# Nanobody variants against a DUF559 domain-containing protein

The target was a DUF559 domain-containing protein from Agreia sp. Leaf210.

Target sequence: MSFFAAFQEQLGDLRNGARVLVKKRGQLRSMSLDILGTSHGQRFAIEYDGEYYHRGKTDHDLAKTAALLDAGYAVVRIREKPLPAVALSHPHLRQIDFGYPRTQKDSGIKAMLAPVVEEATEWLEKLN

Starting nanobody (numbered sequentially along the chain): QVQLQESGGGLVQPGGSLRLSCAASGRISSTSAMSWFRQAPGKEREFVATATRRRGRTFYADSVQGRFTVSRDNAKNTVYLQMNSLKPEDTAVYYCAIYQFSFGDGSQTYWGQGTQVTVSS

In silico complex, binder last:
């Protein structure tokens, strides 16, 4: 089970891999979002940041996050340990770090994602 | 800091039942999940079951689905594992674990010391 499927079970109508246009440093940029959705009229993005692909890229992650927030999205970033948090504080930004216990077999992955998905879902549902 | 205390392990015949308990003490997050893992001699520790605190969702390994039931008493910070139709391959040390976010420190996983379950004729 992927993060997208887990979030869709709880939040309903979501888009996987949607592209959006946002202003970044004065220029329109097309950005791919892992998860795009809407909760009570609030657009949101959920980004899962795997350690392998995001190591050493925290400044790039910050710029993307800032651009999305400026465009009116709520943003959830789920950052695999030991990735540092994006150095940004915003009422519509939630950052959740995440790491598995040993024995990360497929049978256990769904269970290990559940508390992260619940925290993110509840935060998104309470935005207003 | 969180501490976990398992109890309820023992020797049981095939087809029998056993109920494990695990009490958590310390600073427990409202978004925690309490899980059971097990480790048989010479094998990797494997996932058994999880109960989440906030929404009460439960998850099971395929090998125990339909035989084991996990439940949670949030007021007591205690998770239970009801194990029915036990088989010799369920023999293992059973570990309680809690996965949670702590204040300012991000996510943390804490483990109990384990309780032995032996299924033998």
């Amino acid at each position: 089970m992927s993060f997208f499927a887990a979030f869709q079970e709880q939040l309903g109508d979501l888009r996987n891999g949607a592209r959006v246009l946002v202003k970044k440093r004065g220029q329109l940029r097309s950005m791919s979002l892992d998860i795009l959705g809407t909760s009570h009229g609030q657009r949101f993005a959920i980004e899962y940041d795997g350690e392998y692909y995001h190591r050493g890229k925290t400044d790039h992650d910050l710029a993307k996050t800032a651009a999305l927030l400026d465009a009116g999205y709520a943003v959830v970033r789920i950052r695999e340990k030991p990735l540092p948090a994006v150095a940004l504080s915003h009422p519509h930004l939630r950052q959740i770090d995440f790491g598995y216990p040993r024995t990360q077999k497929d049978s256990g992955i769904k269970a290990m994602l559940a508390p992260v998905v619940e925290e993110a879902t509840e935060w998104l549902e309470k935005l207003n | 800091q969180v501490q976990l205390q398992e109890s309820g392990g023992g020797l049981v015949q095939p087809g029998g039942s056993l109920r494990l308990s695990c009490a958590a003490s310390g600073r427990i997050s409202s978004t925690s999940a309490m899980s059971w893992f097990r480790q048989a001699p010479g094998k990797e520790r494997e996932f058994v079951a999880t109960a989440t605190r906030r929404r009460g969702r439960t998850f099971y390994a395929d090998s125990v689905q339909g035989r084991f039931t996990v439940s949670r008493d949030n007021a007591k910070n205690t998770v239970y594992l009801q194990m029915n139709s036990l088989k010799p391959e369920d023999t293992a040390v059973y570990y309680c674990a809690i996965y949670q976010f702590s204040f300012g420190d991000g996510s943390q996983t804490y483990w109990g010391q384990g309780t032995q379950v032996t299924v033998s004729s």

All structures and effects described here were computed, and none was measured experimentally.

## 1. Thr52Arg/Gln108Tyr

In the starting nanobody, the first working design, Thr52 of CDR2 lay against the target's helical Ala114 and Glu118, hydrogen-bonding to the latter. Gln108 of CDR3 only grazed target Lys81. The variant ranked worse and could not be placed confidently on the target. Arginine may have been too long for the threonine's niche, although the tyrosine could also have been responsible.

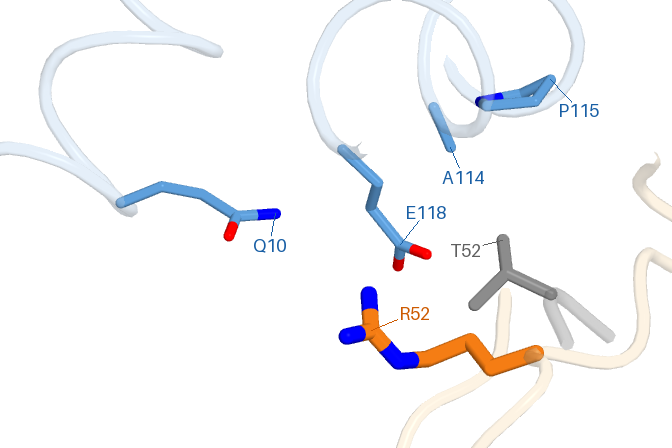
Thr52Arg laid onto the earlier pose near target Ala114 and Glu118, with the old side chain gray, the new one orange and target residues blue. Dashes in these pictures mark polar contacts in a single prediction; the text goes by what most predictions agree on, which may be fewer bonds.

## 2. Thr50Ala/Arg57Ile

Both positions were in CDR2, where Thr50 brushed target Ala111 and Met112, and Arg57 formed a salt bridge with target Glu9. Predicted affinity was lower, and no reliable pose emerged. Isoleucine cannot pair with a carboxylate, which plausibly contributed.

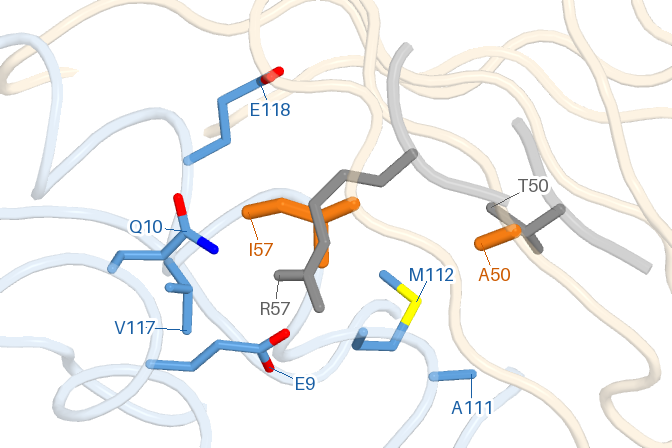
Arg57Ile and Thr50Ala with target Glu9, Gln10, Ala111 and Met112.

## 3. Ser35Gly/Arg54His

Ser35 of CDR1 made marginal contact with target Met112, while Arg54 of CDR2 leaned on target Glu122 in a salt bridge. The pair was predicted to be harmful, leaving the binding mode uncertain. Histidine, shorter and mostly neutral, was probably a poor substitute beside that glutamate.

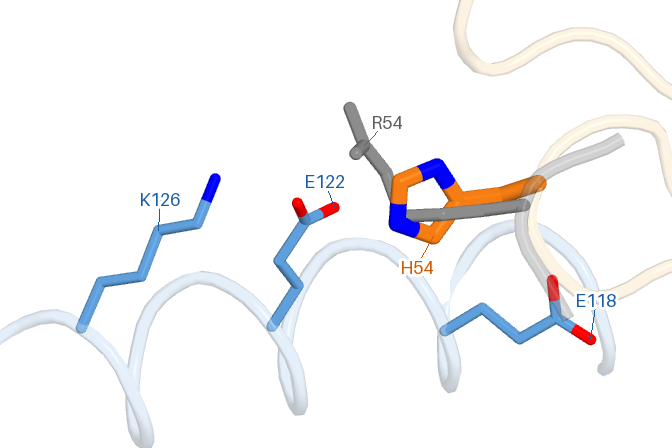
Arg54His with target Glu118, Glu122 and Lys126.

## 4. Asp105Ser/Ser107Asp

In CDR3, Asp105 had no lasting contact, but Ser107 hydrogen-bonded through its backbone to target Lys81 and Asp97, and made a further bond to that lysine. This variant ranked worse and lacked a dependable pose. Repulsion between the new aspartate and target Asp97 was one possible cause.

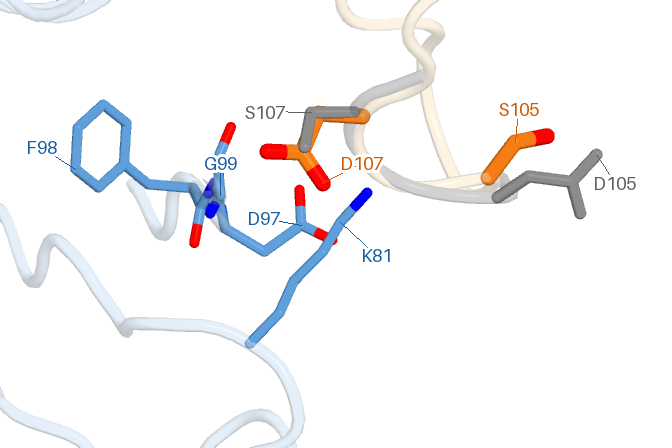
Ser107Asp and Asp105Ser laid onto the earlier pose, with target Lys81 and Asp97.

## 5. Thr31Tyr/Asp105Arg

Thr31 of CDR1 rested on the target's helical Glu119 and hydrogen-bonded to it, whereas the binder's Asp105 had no steady partner. Predicted affinity fell, and the complex could not be modelled with confidence. Tyrosine keeps a hydroxyl but holds it much farther out, perhaps too far for the same bond.

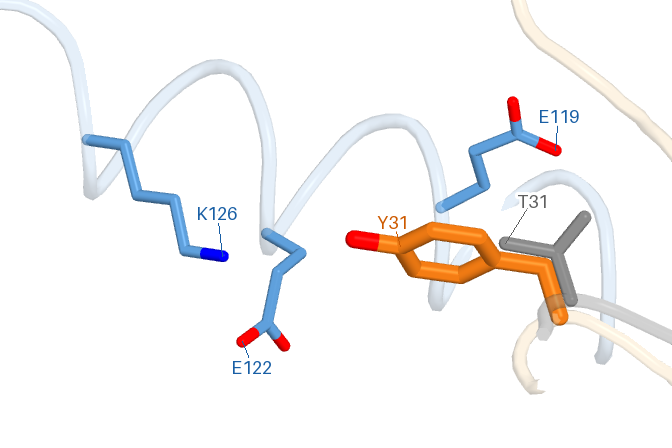
Thr31Tyr with target Glu119, Glu122 and Lys126.

## 6. Thr31Arg/Asp105Gly

The same binder residues were replaced, Thr31 from its hydrogen bond with target Glu119 and Asp105 from its unengaged spot. The result ranked worse, again without a trustworthy pose. Arginine complements glutamate in charge, so the two bulky replacements at position 31 hinted that size mattered more, though neither came alone.

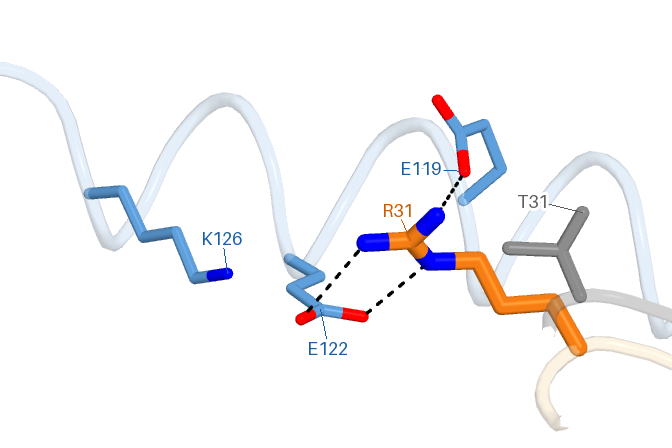
Thr31Arg with target Glu119, Glu122 and Lys126.

## 7. Tyr99Phe/Phe101Val

In CDR3, Tyr99 lay on the target's helical Pro115 and Val116, and Phe101 on Ile96 of a target strand. The changes were predicted to be harmless but brought no gain, and were not kept. Val101 retained target Ile96 and added Glu119, while Phe99 only skimmed target Tyr100 and Pro115. The binder also lost one hydrogen bond each from Arg55 to target Glu118 and from Ser107 to target Lys81. Gains and losses may have cancelled.

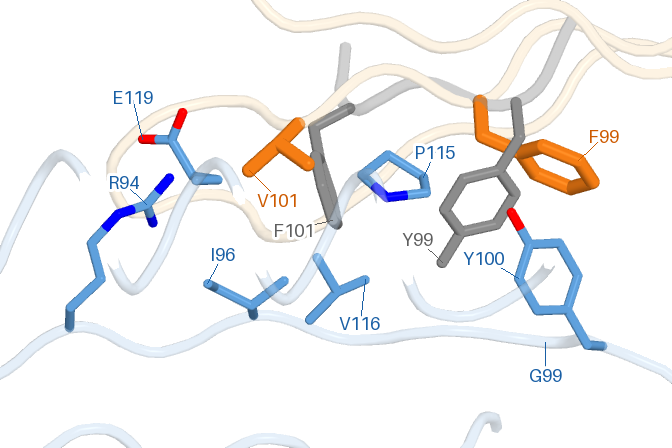
Phe101Val and Tyr99Phe with target Ile96, Tyr100, Pro115, Val116 and Glu119.

## 8. Phe59Ile/Ser107Thr

Phe59 of CDR2 covered target Lys110, Ala111 and Ala114, and the binder's Ser107 bonded to target Lys81 and Asp97. The variant ranked worse, with no convincing placement. Losing the flat ring or crowding the serine's site with a methyl group could each have been the cause.

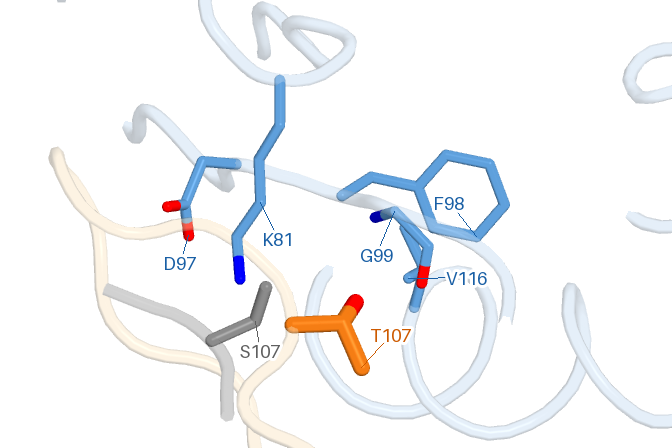
Ser107Thr laid onto the earlier pose, with target Lys81 and Asp97.

## 9. Tyr99Leu/Gly106Pro

The binder's Tyr99 sat on target Pro115 and Val116, and its Gly106 lightly touched target Asp97. Predicted affinity was about the same, so the starting sequence remained the working design. The pose shifted, putting Leu99 on target Met112 and leaving Pro106 without a steady contact. The binder lost Arg57's salt bridge and both backbone bonds from Ser107. The contacts did not explain why this cost so little.

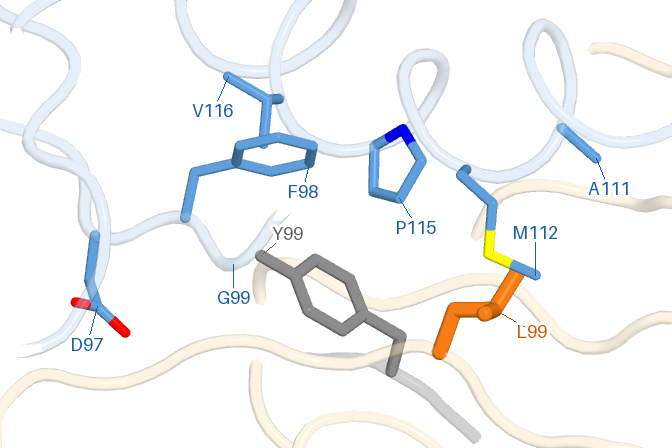
Tyr99Leu with target Met112, Pro115 and Val116.

## 10. Thr31Ser/Phe101Val

The binder's Thr31 hydrogen-bonded to target Glu119, and Phe101 touched target Ile96. This variant ranked far better and became the working design. Ser31 preserved the bond, while Val101 settled against target Pro115, Val116 and Glu119. The binder's Arg54 gained a salt bridge to Glu119 and Arg55 reached target Thr121, though Ser107 lost one bond to target Lys81.

The smaller side chains may have let the nanobody sit closer to the helix. Valine had brought no gain alongside Tyr99Phe, so the benefit apparently depended on the accompanying change.

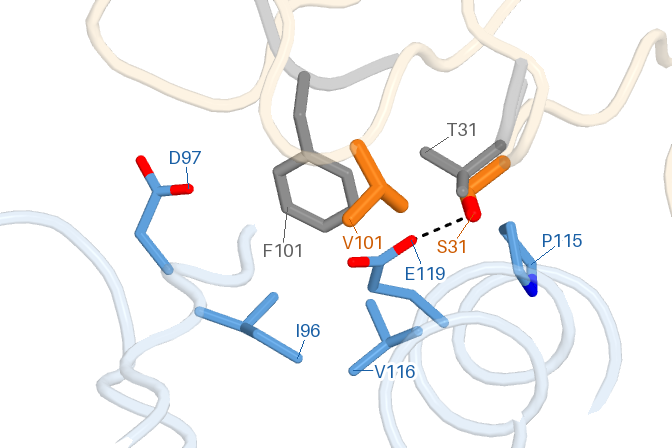
Phe101Val and Thr31Ser with target Ile96, Pro115, Val116 and Glu119.

## 11. Arg54Ile/Tyr99Phe

The binder's Arg54 now bridged target Glu119 and Glu122, while Tyr99 rested on target Pro115 and hydrogen-bonded to the backbone of target Gly99. The changes were predicted to be harmful. Ile54 still touched target Glu118 and Glu122 but could form no salt bridge. Phe99, lacking the hydroxyl, merely brushed target Met112 and Pro115, and framework Phe37 left Met112. As with histidine, the missing charge at position 54 was a likely cost.

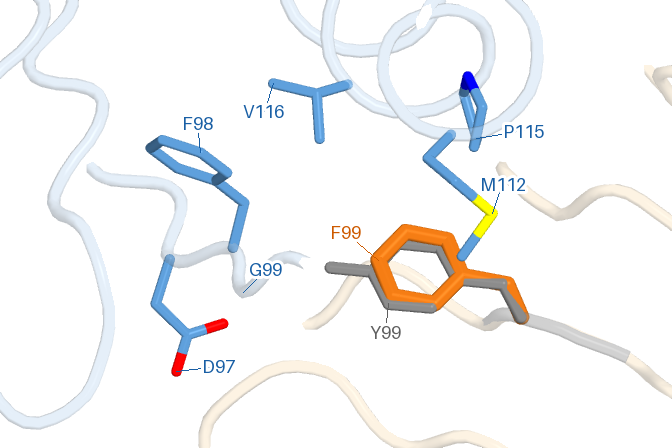
Tyr99Phe with target Gly99, Met112 and Pro115.

## 12. Tyr99Phe/Asp105Gly

The binder's Tyr99 engaged target Gly99 and Pro115, and Asp105 still had no regular partner. Predicted affinity was higher, and both changes entered the working design. In a shifted pose, Phe99 lay on target Met112 and Pro115, and Gly105 formed a backbone-to-backbone hydrogen bond with target Asp97. The binder's Phe103 backbone bonded to target Arg94 and Val101 added target Ile96, while Phe59 and Arg54 gave up some packing on the helix.

Removing a negative charge may have helped CDR3 approach the strand carrying Asp97. Both changes had appeared in variants that ranked worse, however, so neither guaranteed a gain.

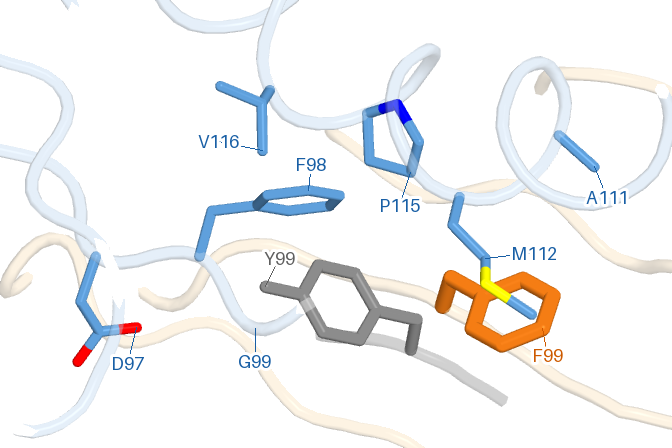
Tyr99Phe with target Asp97, Met112 and Pro115.

## 13. Phe103Pro/Gly106Arg

In CDR3, Phe103 held target Arg94 only through its backbone, and Gly106 grazed target Asp97. The pair was predicted to be helpful and was carried into the working design. Pro103 kept the backbone bond, suggesting that the ring had been dispensable, and Arg106 formed a salt bridge with Asp97. The new charge pair and a stiffer loop could both have contributed.

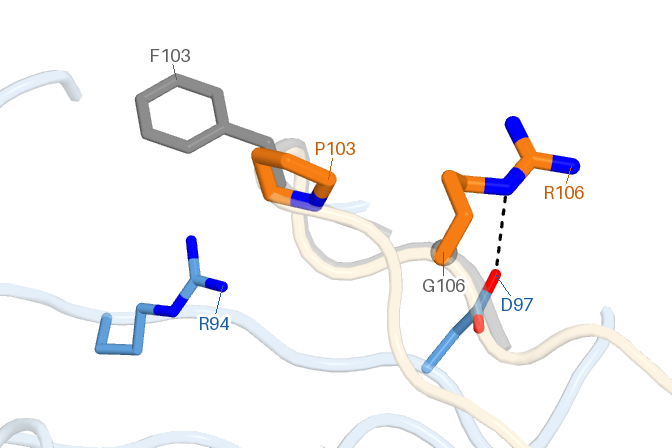
Phe103Pro and Gly106Arg with target Arg94 and Asp97.

## 14. Thr52Ala/Gly105Arg

The binder's Thr52 sat against target Glu118 and hydrogen-bonded to it, while Gly105 paired with the backbone of target Asp97. Predicted affinity was far lower, and the working design stood. Arg105 kept the backbone bond and reached target Ala85, and the binder's Gly104 bonded to target Arg94. Ala52, though, scarcely met Glu118. The binder's Arg55 also lost its hold on that glutamate, and Ala33 left target Pro115. With the losses concentrated on the helix, removal of the threonine's hydroxyl seemed the likelier cause.

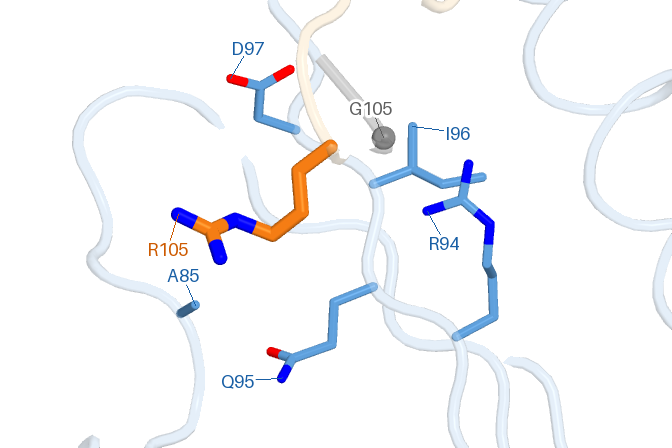
Gly105Arg with target Ala85, Arg94 and Asp97.

## 15. Ala33Pro/Val101Pro

Ala33 of CDR1 rested on target Pro115, and Val101 of CDR3 fitted among target Ile96, Pro115, Val116 and Glu119. The variant ranked far worse and gave no credible pose. Proline restricts the backbone and removes its amide hydrogen, so either change might have distorted a closely fitting loop.

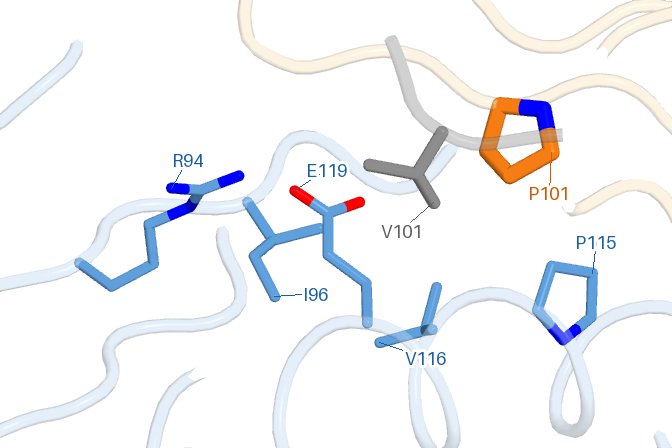
Val101Pro with target Ile96, Pro115, Val116 and Glu119.

## The best design and what the target wants

Variant 13 was the best overall. It carried Thr31Ser/Tyr99Phe/Phe101Val/Phe103Pro/Asp105Gly/Gly106Arg, ranked far better than the start and had a confidently predicted interface.

Final sequence: QVQLQESGGGLVQPGGSLRLSCAASGRISSSSAMSWFRQAPGKEREFVATATRRRGRTFYADSVQGRFTVSRDNAKNTVYLQMNSLKPEDTAVYYCAIFQVSPGGRSQTYWGQGTQVTVSS

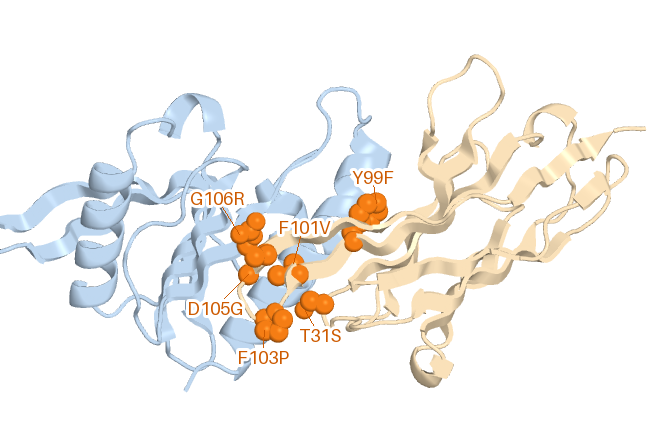
The whole final complex, with the target pale blue, the binder pale orange and side chains that differ from the start as orange spheres.

Because changes came in pairs, individual preferences remained inferences. Along the target's acidic helical face, the predictions favored small hydroxyl-bearing residues on the binder, with Ser31 at Glu119 and Thr52 at Glu118. Around these they favored arginines, with Arg54 pairing with target Glu119 and Glu122, Arg55 with Glu125, and Arg57 with Glu9.

The target's hydrophobic patch of Ile96, Ala111, Met112, Pro115 and Val116 suited the binder's compact Ala33 and Val101 together with Phe99, flanked by Phe37, Phe47 and Phe59. At target Arg94 and Asp97, the predictions favored backbone hydrogen bonds from the binder's Pro103, Gly105 and Ser107, plus a positive charge at 106.

The combinations to avoid, by prediction, put bulk at binder positions 31 or 52, removed the hydroxyl at 52 or the charge at 54 or 57, replaced Ser107 or Phe59, or introduced prolines at 33 and 101.